# Substitutions in a nanobody against a CID domain-containing protein

The target is a CID domain-containing protein from Mesangiospermae.

Target sequence: MNKAKQVVETWDRQFHGSPREKRLAFLYLANDILQNSRRKGSEFVGEFWKVLPDALRDVIQNGDDFARNAALRLICIE

Starting nanobody, numbered sequentially rather than by an antibody scheme: QVQLQESGGGLVQPGGSLRLSCAASGFTSDDSVFSWVRQAPGEGREWVSSIAWFNGSTWYADSVKGRFTIARDNVKNTLYLLMDSLKSDDTAVYYCAKKPFLSIDRESAYWGQGTQVTVSS

The predicted pose of the binder on its target:
Amino acid sequence: MNKAKQVVETWDRQFHGSPREKRLAFLYLANDILQNSRRKGSEFVGEFWKVLPDALRDVIQNGDDFARNAALRLICIE
Amino acid sequence: QVQLQESGGGLVQPGGSLRLSCAASGFTSDDSVFSWVRQAPGEGREWVSSIAWFNGSTWYADSVKGRFTIARDNVKNTLYLLMDSLKSDDTAVYYCAKKPFLSIDRESAYWGQGTQVTVSS
Repeated sequence: MNKAKQVVETWDRQFHGSPREKRLAFLYLANDILQNSRRKGSEFVGEFWKVLPDALRDVIQNGDDFARNAALRLICIE
Repeated sequence: QVQLQESGGGLVQPGGSLRLSCAASGFTSDDSVFSWVRQAPGEGREWVSSIAWFNGSTWYADSVKGRFTIARDNVKNTLYLLMDSLKSDDTAVYYCAKKPFLSIDRESAYWGQGTQVTVSS
């Protein structure tokens, strides 16, 4: 089984099982994984792209101002 | 070396439409996110919309949702912003930006020079 697929599926399951206030931390975890994976290859990029667009929309739409602004910085510089 | 060049700005009446373009060159990464960011005189930068180059996933600011459409052309390496139902509040310099997805490192970001959009009666 693809190791990146297993990691991302676990991430997605835990994201949806987490309370609202914890979901931003999952986005930062995904960022860490993707930064390391870019240096060694991009297996994680394809797998995270399956789940991250919806997760980002959730935090932007349903998070507090801090979480929304932090999630926007992950998509855009400002 | 990534280069971004915006075009398509201009003067338009309220309710009008414009299409902005951002010609991109020099990038080799599929994990890039391209964004439109605007800045009105005397104000900070405001994120408008983003698109993931890899799969075409899009995000929009609430202030433009339903009126603006972000799009990409993989063959021409060009990013677009289709703006409909323009309002005076949309008056700004519009910038195209590119960065790796989920990167918070500003040093990985590239910006164009901007194109002016003016919505005035």

All structures and outcomes described here are computed predictions, and none has been tested by experiment.

## V33W

The first design puts tryptophan in place of the binder's Val33, a CDR1 residue that only grazes target Trp49 and Ile75. The substitution is predicted to weaken binding, and the model finds no reliable arrangement for the complex. An indole ring may be too large for the space available. The starting nanobody remains the baseline, the design against which the next is compared.

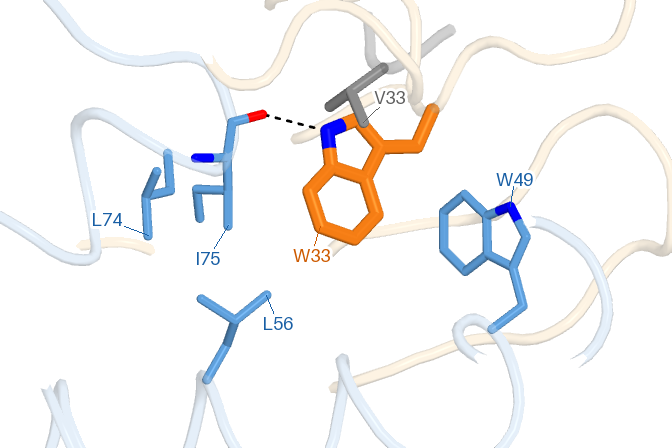
V33W is shown with the old side chain in gray, the new one in orange, and target Trp49, Leu56, Leu74 and Ile75 in blue. Only one of the repeated predictions is pictured each time, with dashes for its possible hydrogen bonds; the description keeps to bonds found in a majority of the models.

## I104Y

Ile104 in the binder's CDR3, in marginal contact with target Arg73 and Leu74, becomes tyrosine. Predicted binding is essentially unchanged. The ring rests against target Gln35 and binder Val33 meets target Ile75, but binder Arg106 loses its salt bridge to target Glu78. The gains and the loss may cancel, and isoleucine stays.

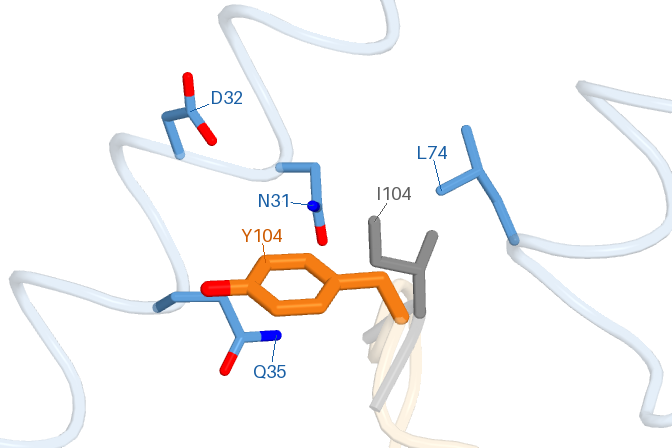
I104Y is shown with target Asn31, Asp32, Gln35 and Leu74.

## S57Y

In CDR2, the binder's Ser57 lies against target Pro53 and is replaced by tyrosine. This design is predicted to bind far more tightly and becomes the baseline.

Tyr57 packs against target Pro53, Asp54 and Arg57. It hydrogen-bonds to the backbone of the first two and the side chains of the last two. Elsewhere, binder Val33 gains contact with target Ile75, while binder Trp59, Leu102 and Trp111 give up some packing. Tyrosine probably suits this stretch of helix because its ring covers surface beyond serine's reach while its hydroxyl still offers a polar partner.

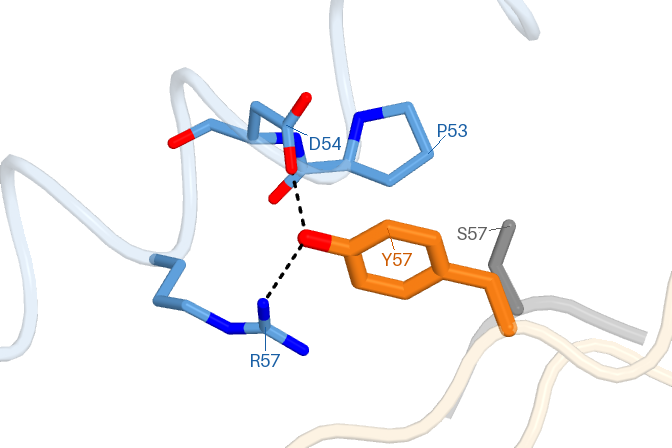
S57Y is shown beside target Pro53, Asp54 and Arg57.

## F101V

Valine replaces the binder's Phe101, a CDR3 residue whose ring contacts target Trp49, Leu52 and Leu56 and whose backbone hydrogen-bonds to target Arg38. Predicted binding is much weaker, so phenylalanine is retained.

Valine keeps the backbone bond and the Trp49 contact but reaches neither leucine. Binder Leu102 picks up both, while binder Tyr57 loses its bonds to the target backbone. In this loop arrangement, a short branched side chain seems to cover the hydrophobic patch poorly.

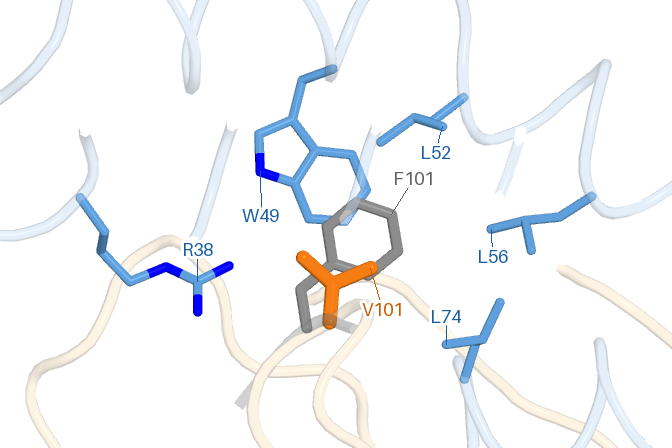
F101V appears among target Arg38, Trp49, Leu52, Leu56 and Leu74.

## F54G

The binder's Phe54, which leans on target Trp49 from CDR2, is changed to glycine. The design performs about as well as the baseline in silico and is not carried forward. Glycine makes no persistent contact, and binder Val33 loses its packing against target Ile75. The phenyl ring apparently contributes little despite touching the target.

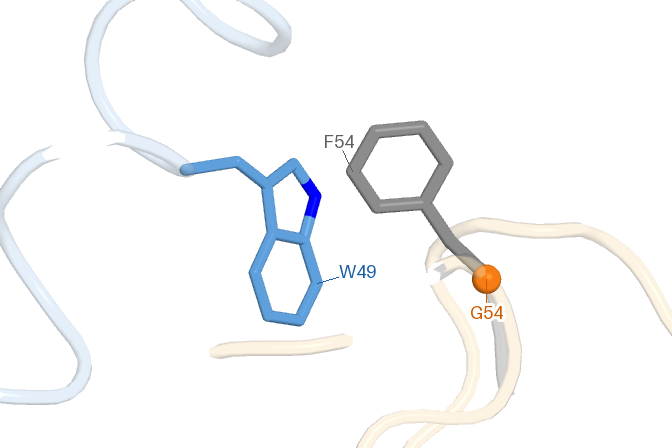
F54G is shown next to target Trp49.

## D105E

Asp105 in the binder's CDR3, which just brushes target Ile77, is lengthened to glutamate. No appreciable change in binding is predicted, and the baseline stands. Glutamate makes the same faint contact, while binder Phe54 ceases to pack against target Trp49. An extra methylene presumably offers little when the carboxylate finds no partner.

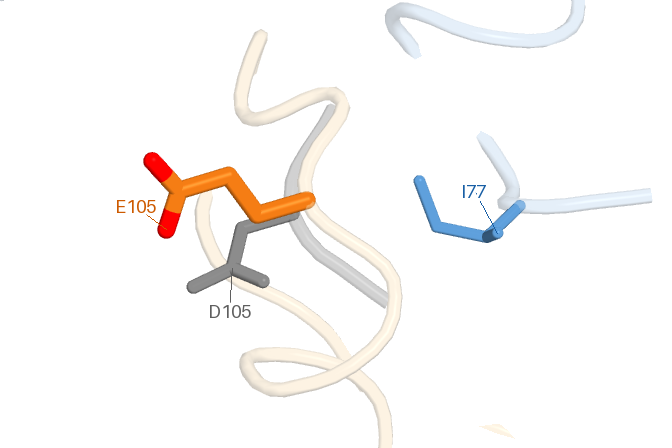
D105E is shown with target Ile77.

## F54G, Y57A, K99M and L102M

Four binder residues change together. In CDR2, Phe54 touches target Trp49, and Tyr57 engages target Pro53, Asp54 and Arg57. In CDR3, Lys99 lies along target Ile75, Cys76 and Ile77, Leu102 contacts target Asn31 and Leu74, and both hydrogen-bond to the Leu74 backbone.

The combination is expected to be a far weaker binder and is dropped. It cannot be placed on the target with confidence. Removing the tyrosine ring and the lysine's amino group could both be costly, but this design does not separate the effects.

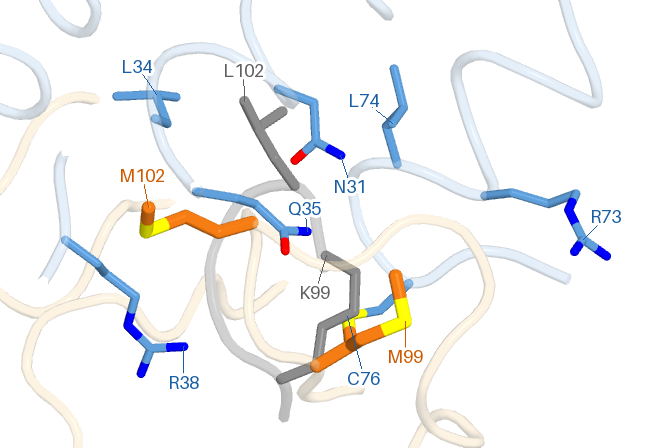
L102M and K99M are shown with target Asn31, Leu34, Gln35, Arg38, Arg73, Leu74 and Cys76.

## S35I, F54L, W59Y and D105N

These substitutions span all three binder CDRs. Ser35 contacts target Cys76, Phe54 contacts target Trp49, and Asp105 skims target Ile77. Binder Trp59 sits against target Pro53, Arg57 and Ile75 and hydrogen-bonds to the Pro53 backbone.

The design underperforms the baseline by a wide margin in silico and is set aside. Ile35 adds contact with target Ile77, Leu54 keeps target Trp49, and Asn105 has no lasting partner. Tyr59 now packs against target Leu56, Ile60 and Ile75, and neither it nor binder Tyr57 bonds to the target backbone. Those lost bonds may outweigh the new contacts, though no single substitution can be blamed.

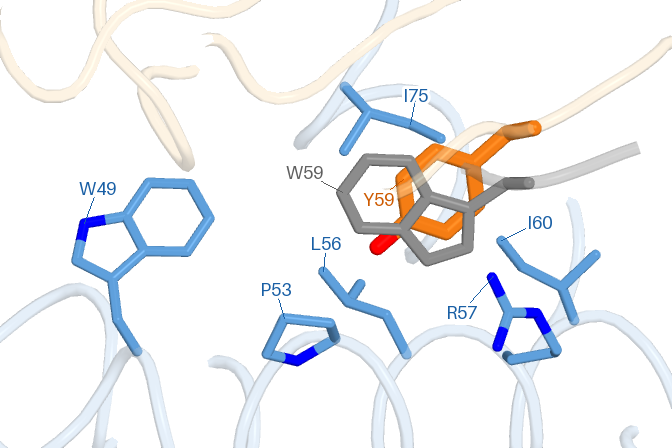
W59Y is shown amid target Trp49, Pro53, Leu56, Arg57, Ile60 and Ile75.

## K99G

Glycine replaces the binder's Lys99, which bonds to the backbone of target Leu74 and runs alongside target Ile75, Cys76 and Ile77. This is predicted to weaken binding greatly, and no dependable complex emerges. Lysine, which is kept, probably supplies both an aliphatic packing surface and a hydrogen-bond donor where the target helix ends. Glycine may also loosen CDR3.

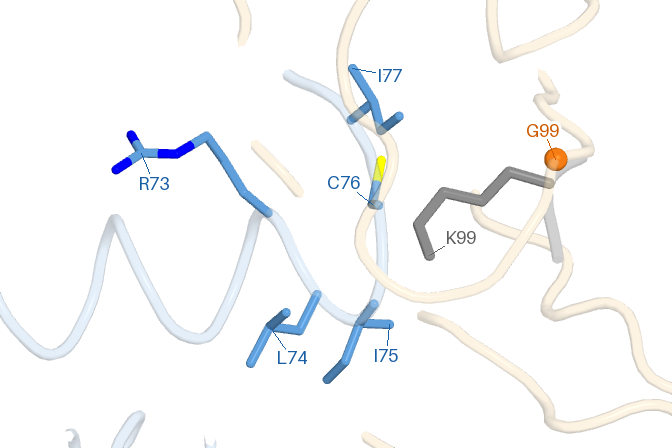
K99G is overlaid on the earlier design's pose, with target Arg73 through Ile77.

## D31E

The binder's Asp31, in CDR1 and only lightly touching target Arg38, becomes glutamate. Predicted binding stays level with the baseline, which keeps aspartate. The longer side chain forms a salt bridge with Arg38 and contacts target Val45. The cost of desolvating and ordering the charged groups may offset what they gain by pairing.

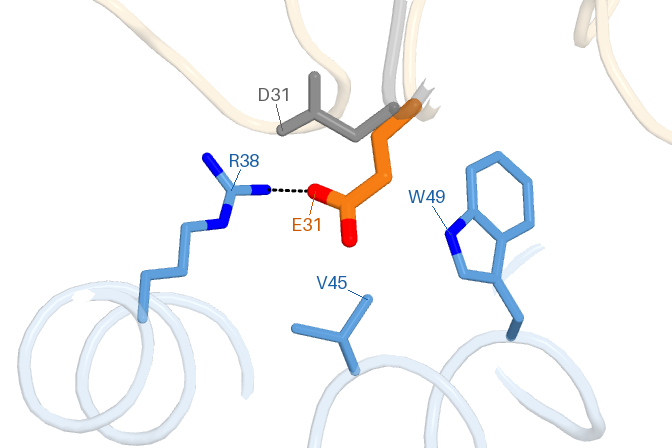
D31E appears with target Arg38, Val45 and Trp49.

## W59I

Isoleucine takes the place of the binder's Trp59, the CDR2 residue that spans target Pro53, Arg57 and Ile75 and bonds to the Pro53 backbone. The design is predicted to bind much more weakly and is discarded. Its position on the target is uncertain, but isoleucine lacks both the broad face and the NH donor of an indole, and either could matter.

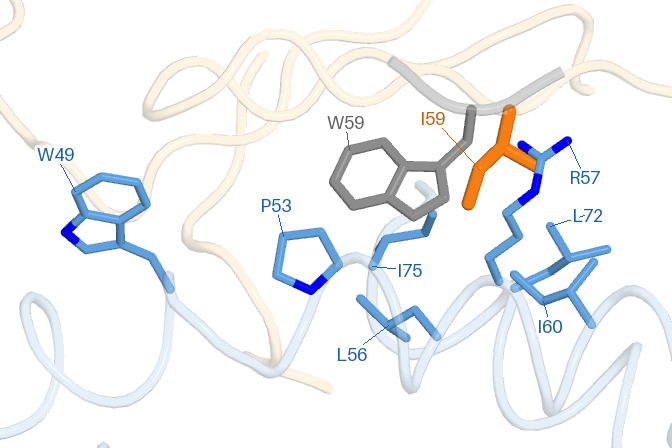
W59I is shown with target residues including Pro53, Leu56, Arg57 and Ile75.

## T58W

Thr58 in the binder's CDR2 hydrogen-bonds through its backbone to target Arg57 and is exchanged for tryptophan. Predicted binding is weaker, so threonine stays. Trp58 preserves the bond and adds packing against Arg57, while binder Val33 loses contact with target Ile75. That same loss is tolerated with F54G, so the contacts do not readily explain the result.

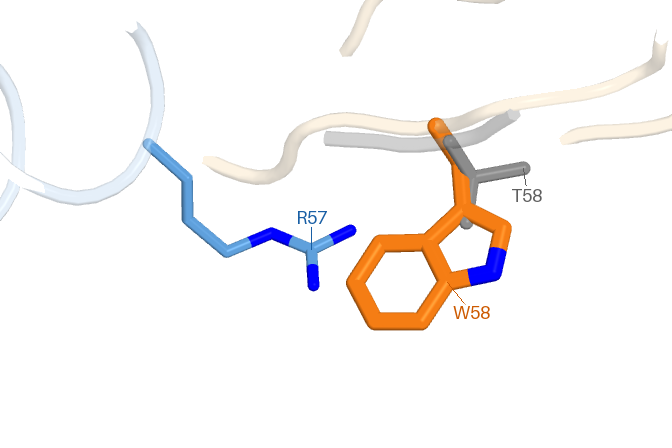
T58W is shown beside target Arg57.

## N55T

The binder's Asn55, a CDR2 residue at the fringe of target Trp49, becomes threonine. This design underperforms in silico and is not kept. Thr55 packs against Trp49, and binder Phe54 no longer does. Since the Phe54 ring appears dispensable, the cause may instead lie in the loop, where asparagine can adopt turn conformations that threonine disfavors.

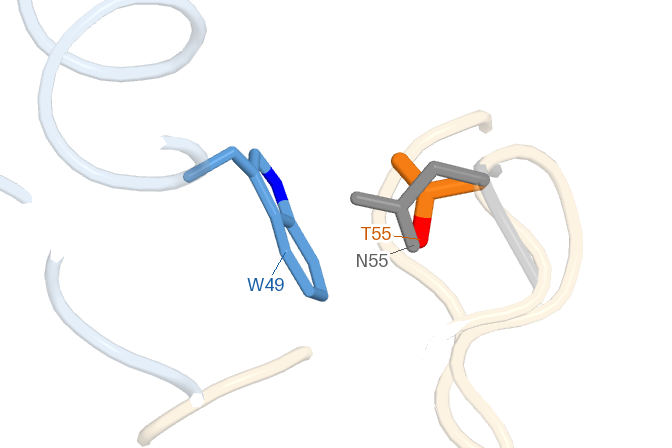
N55T is shown with target Trp49.

## D30R, F101R, I104L and A109V

Of the four binder residues changed here, Asp30 in CDR1 has no regular target contact. In CDR3, Phe101 covers target Trp49, Leu52 and Leu56 and bonds through its backbone to target Arg38. Ile104 grazes target Arg73, Leu74 and Ile77, and Ala109 rests on that same Ile77.

Together the substitutions are predicted to strengthen binding, and all four enter the baseline. Arg30 still has no steady partner, and Val109 only brushes target Cys76 and Glu78. Arg101 packs against target Arg38 despite their like charges. Leu104 contacts target Tyr28, Asn31, Arg73 and Leu74, with backbone hydrogen bonds to Asn31 and Arg73.

Neighboring binder residues change partners too. Lys99 now bonds to the backbone of target Arg73 instead of Leu74. Leu102 packs against target Trp49 and Ile75 and bonds through its backbone to target Gln35 and Arg38. CDR3 thus seems to rearrange, with Leu102 assuming part of Phe101's role, which could explain why losing the ring is tolerated here but not in F101V. No one substitution can be given the credit.

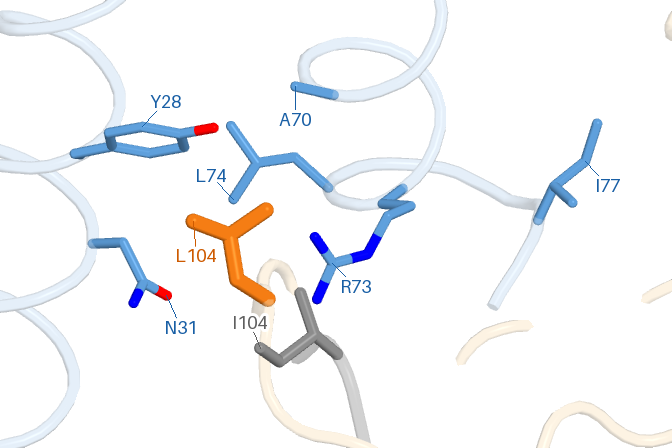
I104L is shown among target Tyr28, Asn31, Ala70, Arg73, Leu74 and Ile77.

## L102M

Methionine replaces the binder's Leu102, which now lies against target Trp49 and Ile75. The result is expected to be a stronger binder and becomes the baseline. Met102 retains those contacts and the backbone bonds to target Gln35 and Arg38, and it also reaches target Leu52 and Leu74. Its longer, unbranched side chain probably fits further into this hydrophobic patch.

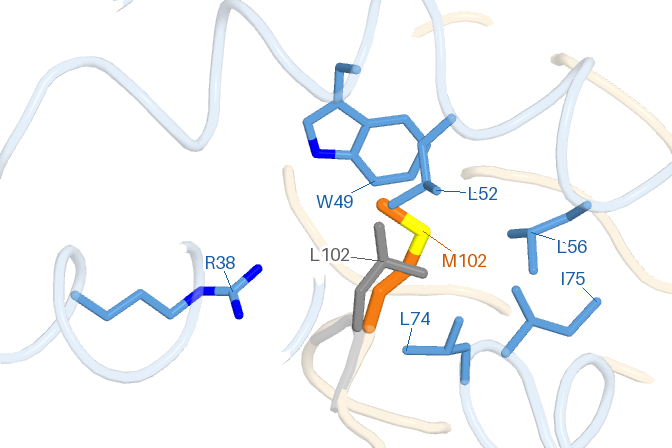
L102M appears with target Arg38, Trp49, Leu52, Leu56, Leu74 and Ile75.

## Y57V

The binder's Tyr57, packed against and hydrogen-bonded to target Pro53, Asp54 and Arg57, is changed to valine. The substitution is predicted to weaken binding, and tyrosine is retained. Valine touches only Pro53, as the original serine does. This supports the inference that the position rewards reach and hydrogen bonding together.

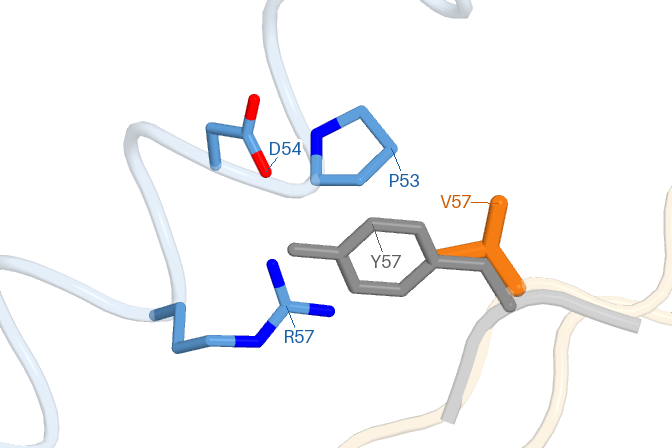
Y57V is shown beside target Pro53, Asp54 and Arg57.

## Y57Q, K99W, M102F and V109Y

This design replaces binder Tyr57, the partner of target Pro53, Asp54 and Arg57, and puts three aromatic residues into CDR3. There, Lys99 engages target Arg73 through Cys76, Met102 contacts target Trp49, Leu52, Leu74 and Ile75, and Val109 skims target Cys76.

Predicted binding is far weaker, with no well-defined complex, and the baseline is unchanged. The added rings may crowd CDR3 while glutamine covers less surface than tyrosine, but their separate contributions are unknown.

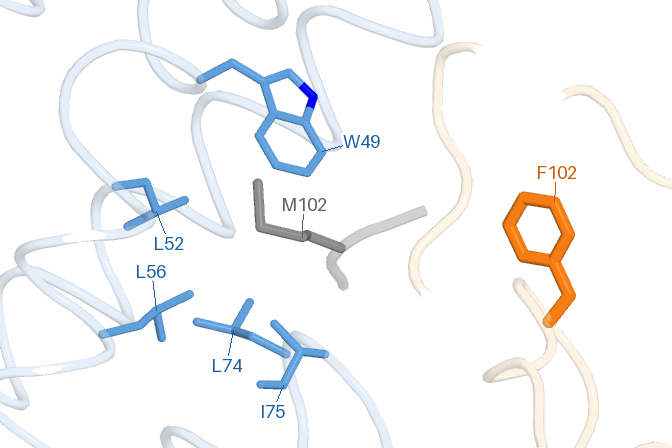
M102F is laid onto the earlier design's pose, with target Trp49, Leu52, Leu56, Leu74 and Ile75.

## K99P

Proline replaces the binder's Lys99, which bonds to the backbone of target Arg73 and packs along target Leu74, Ile75 and Cys76. The design is predicted to bind far more weakly and is not adopted. No trustworthy placement is found. Like glycine, proline lacks lysine's length and terminal amino group, the simplest explanation for both results. It may also distort the base of CDR3.

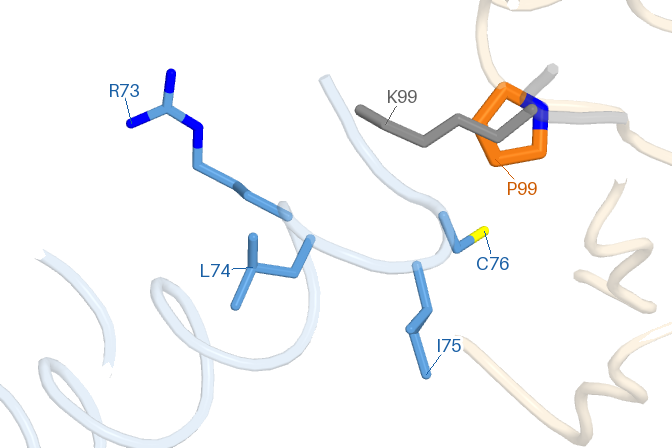
K99P is superimposed on the earlier design's pose, with target Arg73, Leu74, Ile75 and Cys76.

## The final design: D30R, S57Y, F101R, L102M, I104L and A109V

The best design overall is the baseline reached with L102M. It is predicted to bind far more tightly than the starting nanobody, and its interface is modelled with confidence.

Final sequence: QVQLQESGGGLVQPGGSLRLSCAASGFTSRDSVFSWVRQAPGEGREWVSSIAWFNGYTWYADSVKGRFTIARDNVKNTLYLLMDSLKSDDTAVYYCAKKPRMSLDRESVYWGQGTQVTVSS

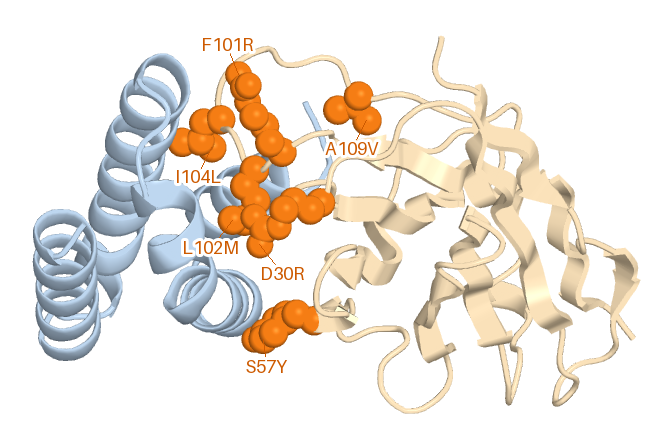
The whole final complex is shown with the target in pale blue, the binder in pale orange, and side chains that differ from the start as orange spheres.

## What the target wants from a binder

In the binder's CDR2, the predictions favor large aromatic side chains that can also hydrogen-bond. Tyr57 covers target Pro53, Asp54 and Arg57, and Trp59 links that helix to target Ile75.

In CDR3, they favor lysine at position 99, lying along target Leu74 to Cys76 and bonding to the nearby backbone. They also favor a sizeable hydrophobic side chain against target Trp49 and Leu52, supplied first by binder Phe101 and finally by the flexible Met102. Binder Leu104 extends the interface to target Tyr28 and Asn31, although its benefit is seen only in combination with Arg30, Arg101 and Val109.

The predictions disfavor small side chains at binder position 57, isoleucine at 59, glycine or proline at 99, and valine alone in place of Phe101. They also disfavor tryptophan at 33 or 58 and threonine at 55. Removing the ring at binder position 54 or lengthening the acid at 31 or 105 makes little difference, so a visible contact, even a new salt bridge, need not mean stronger predicted binding.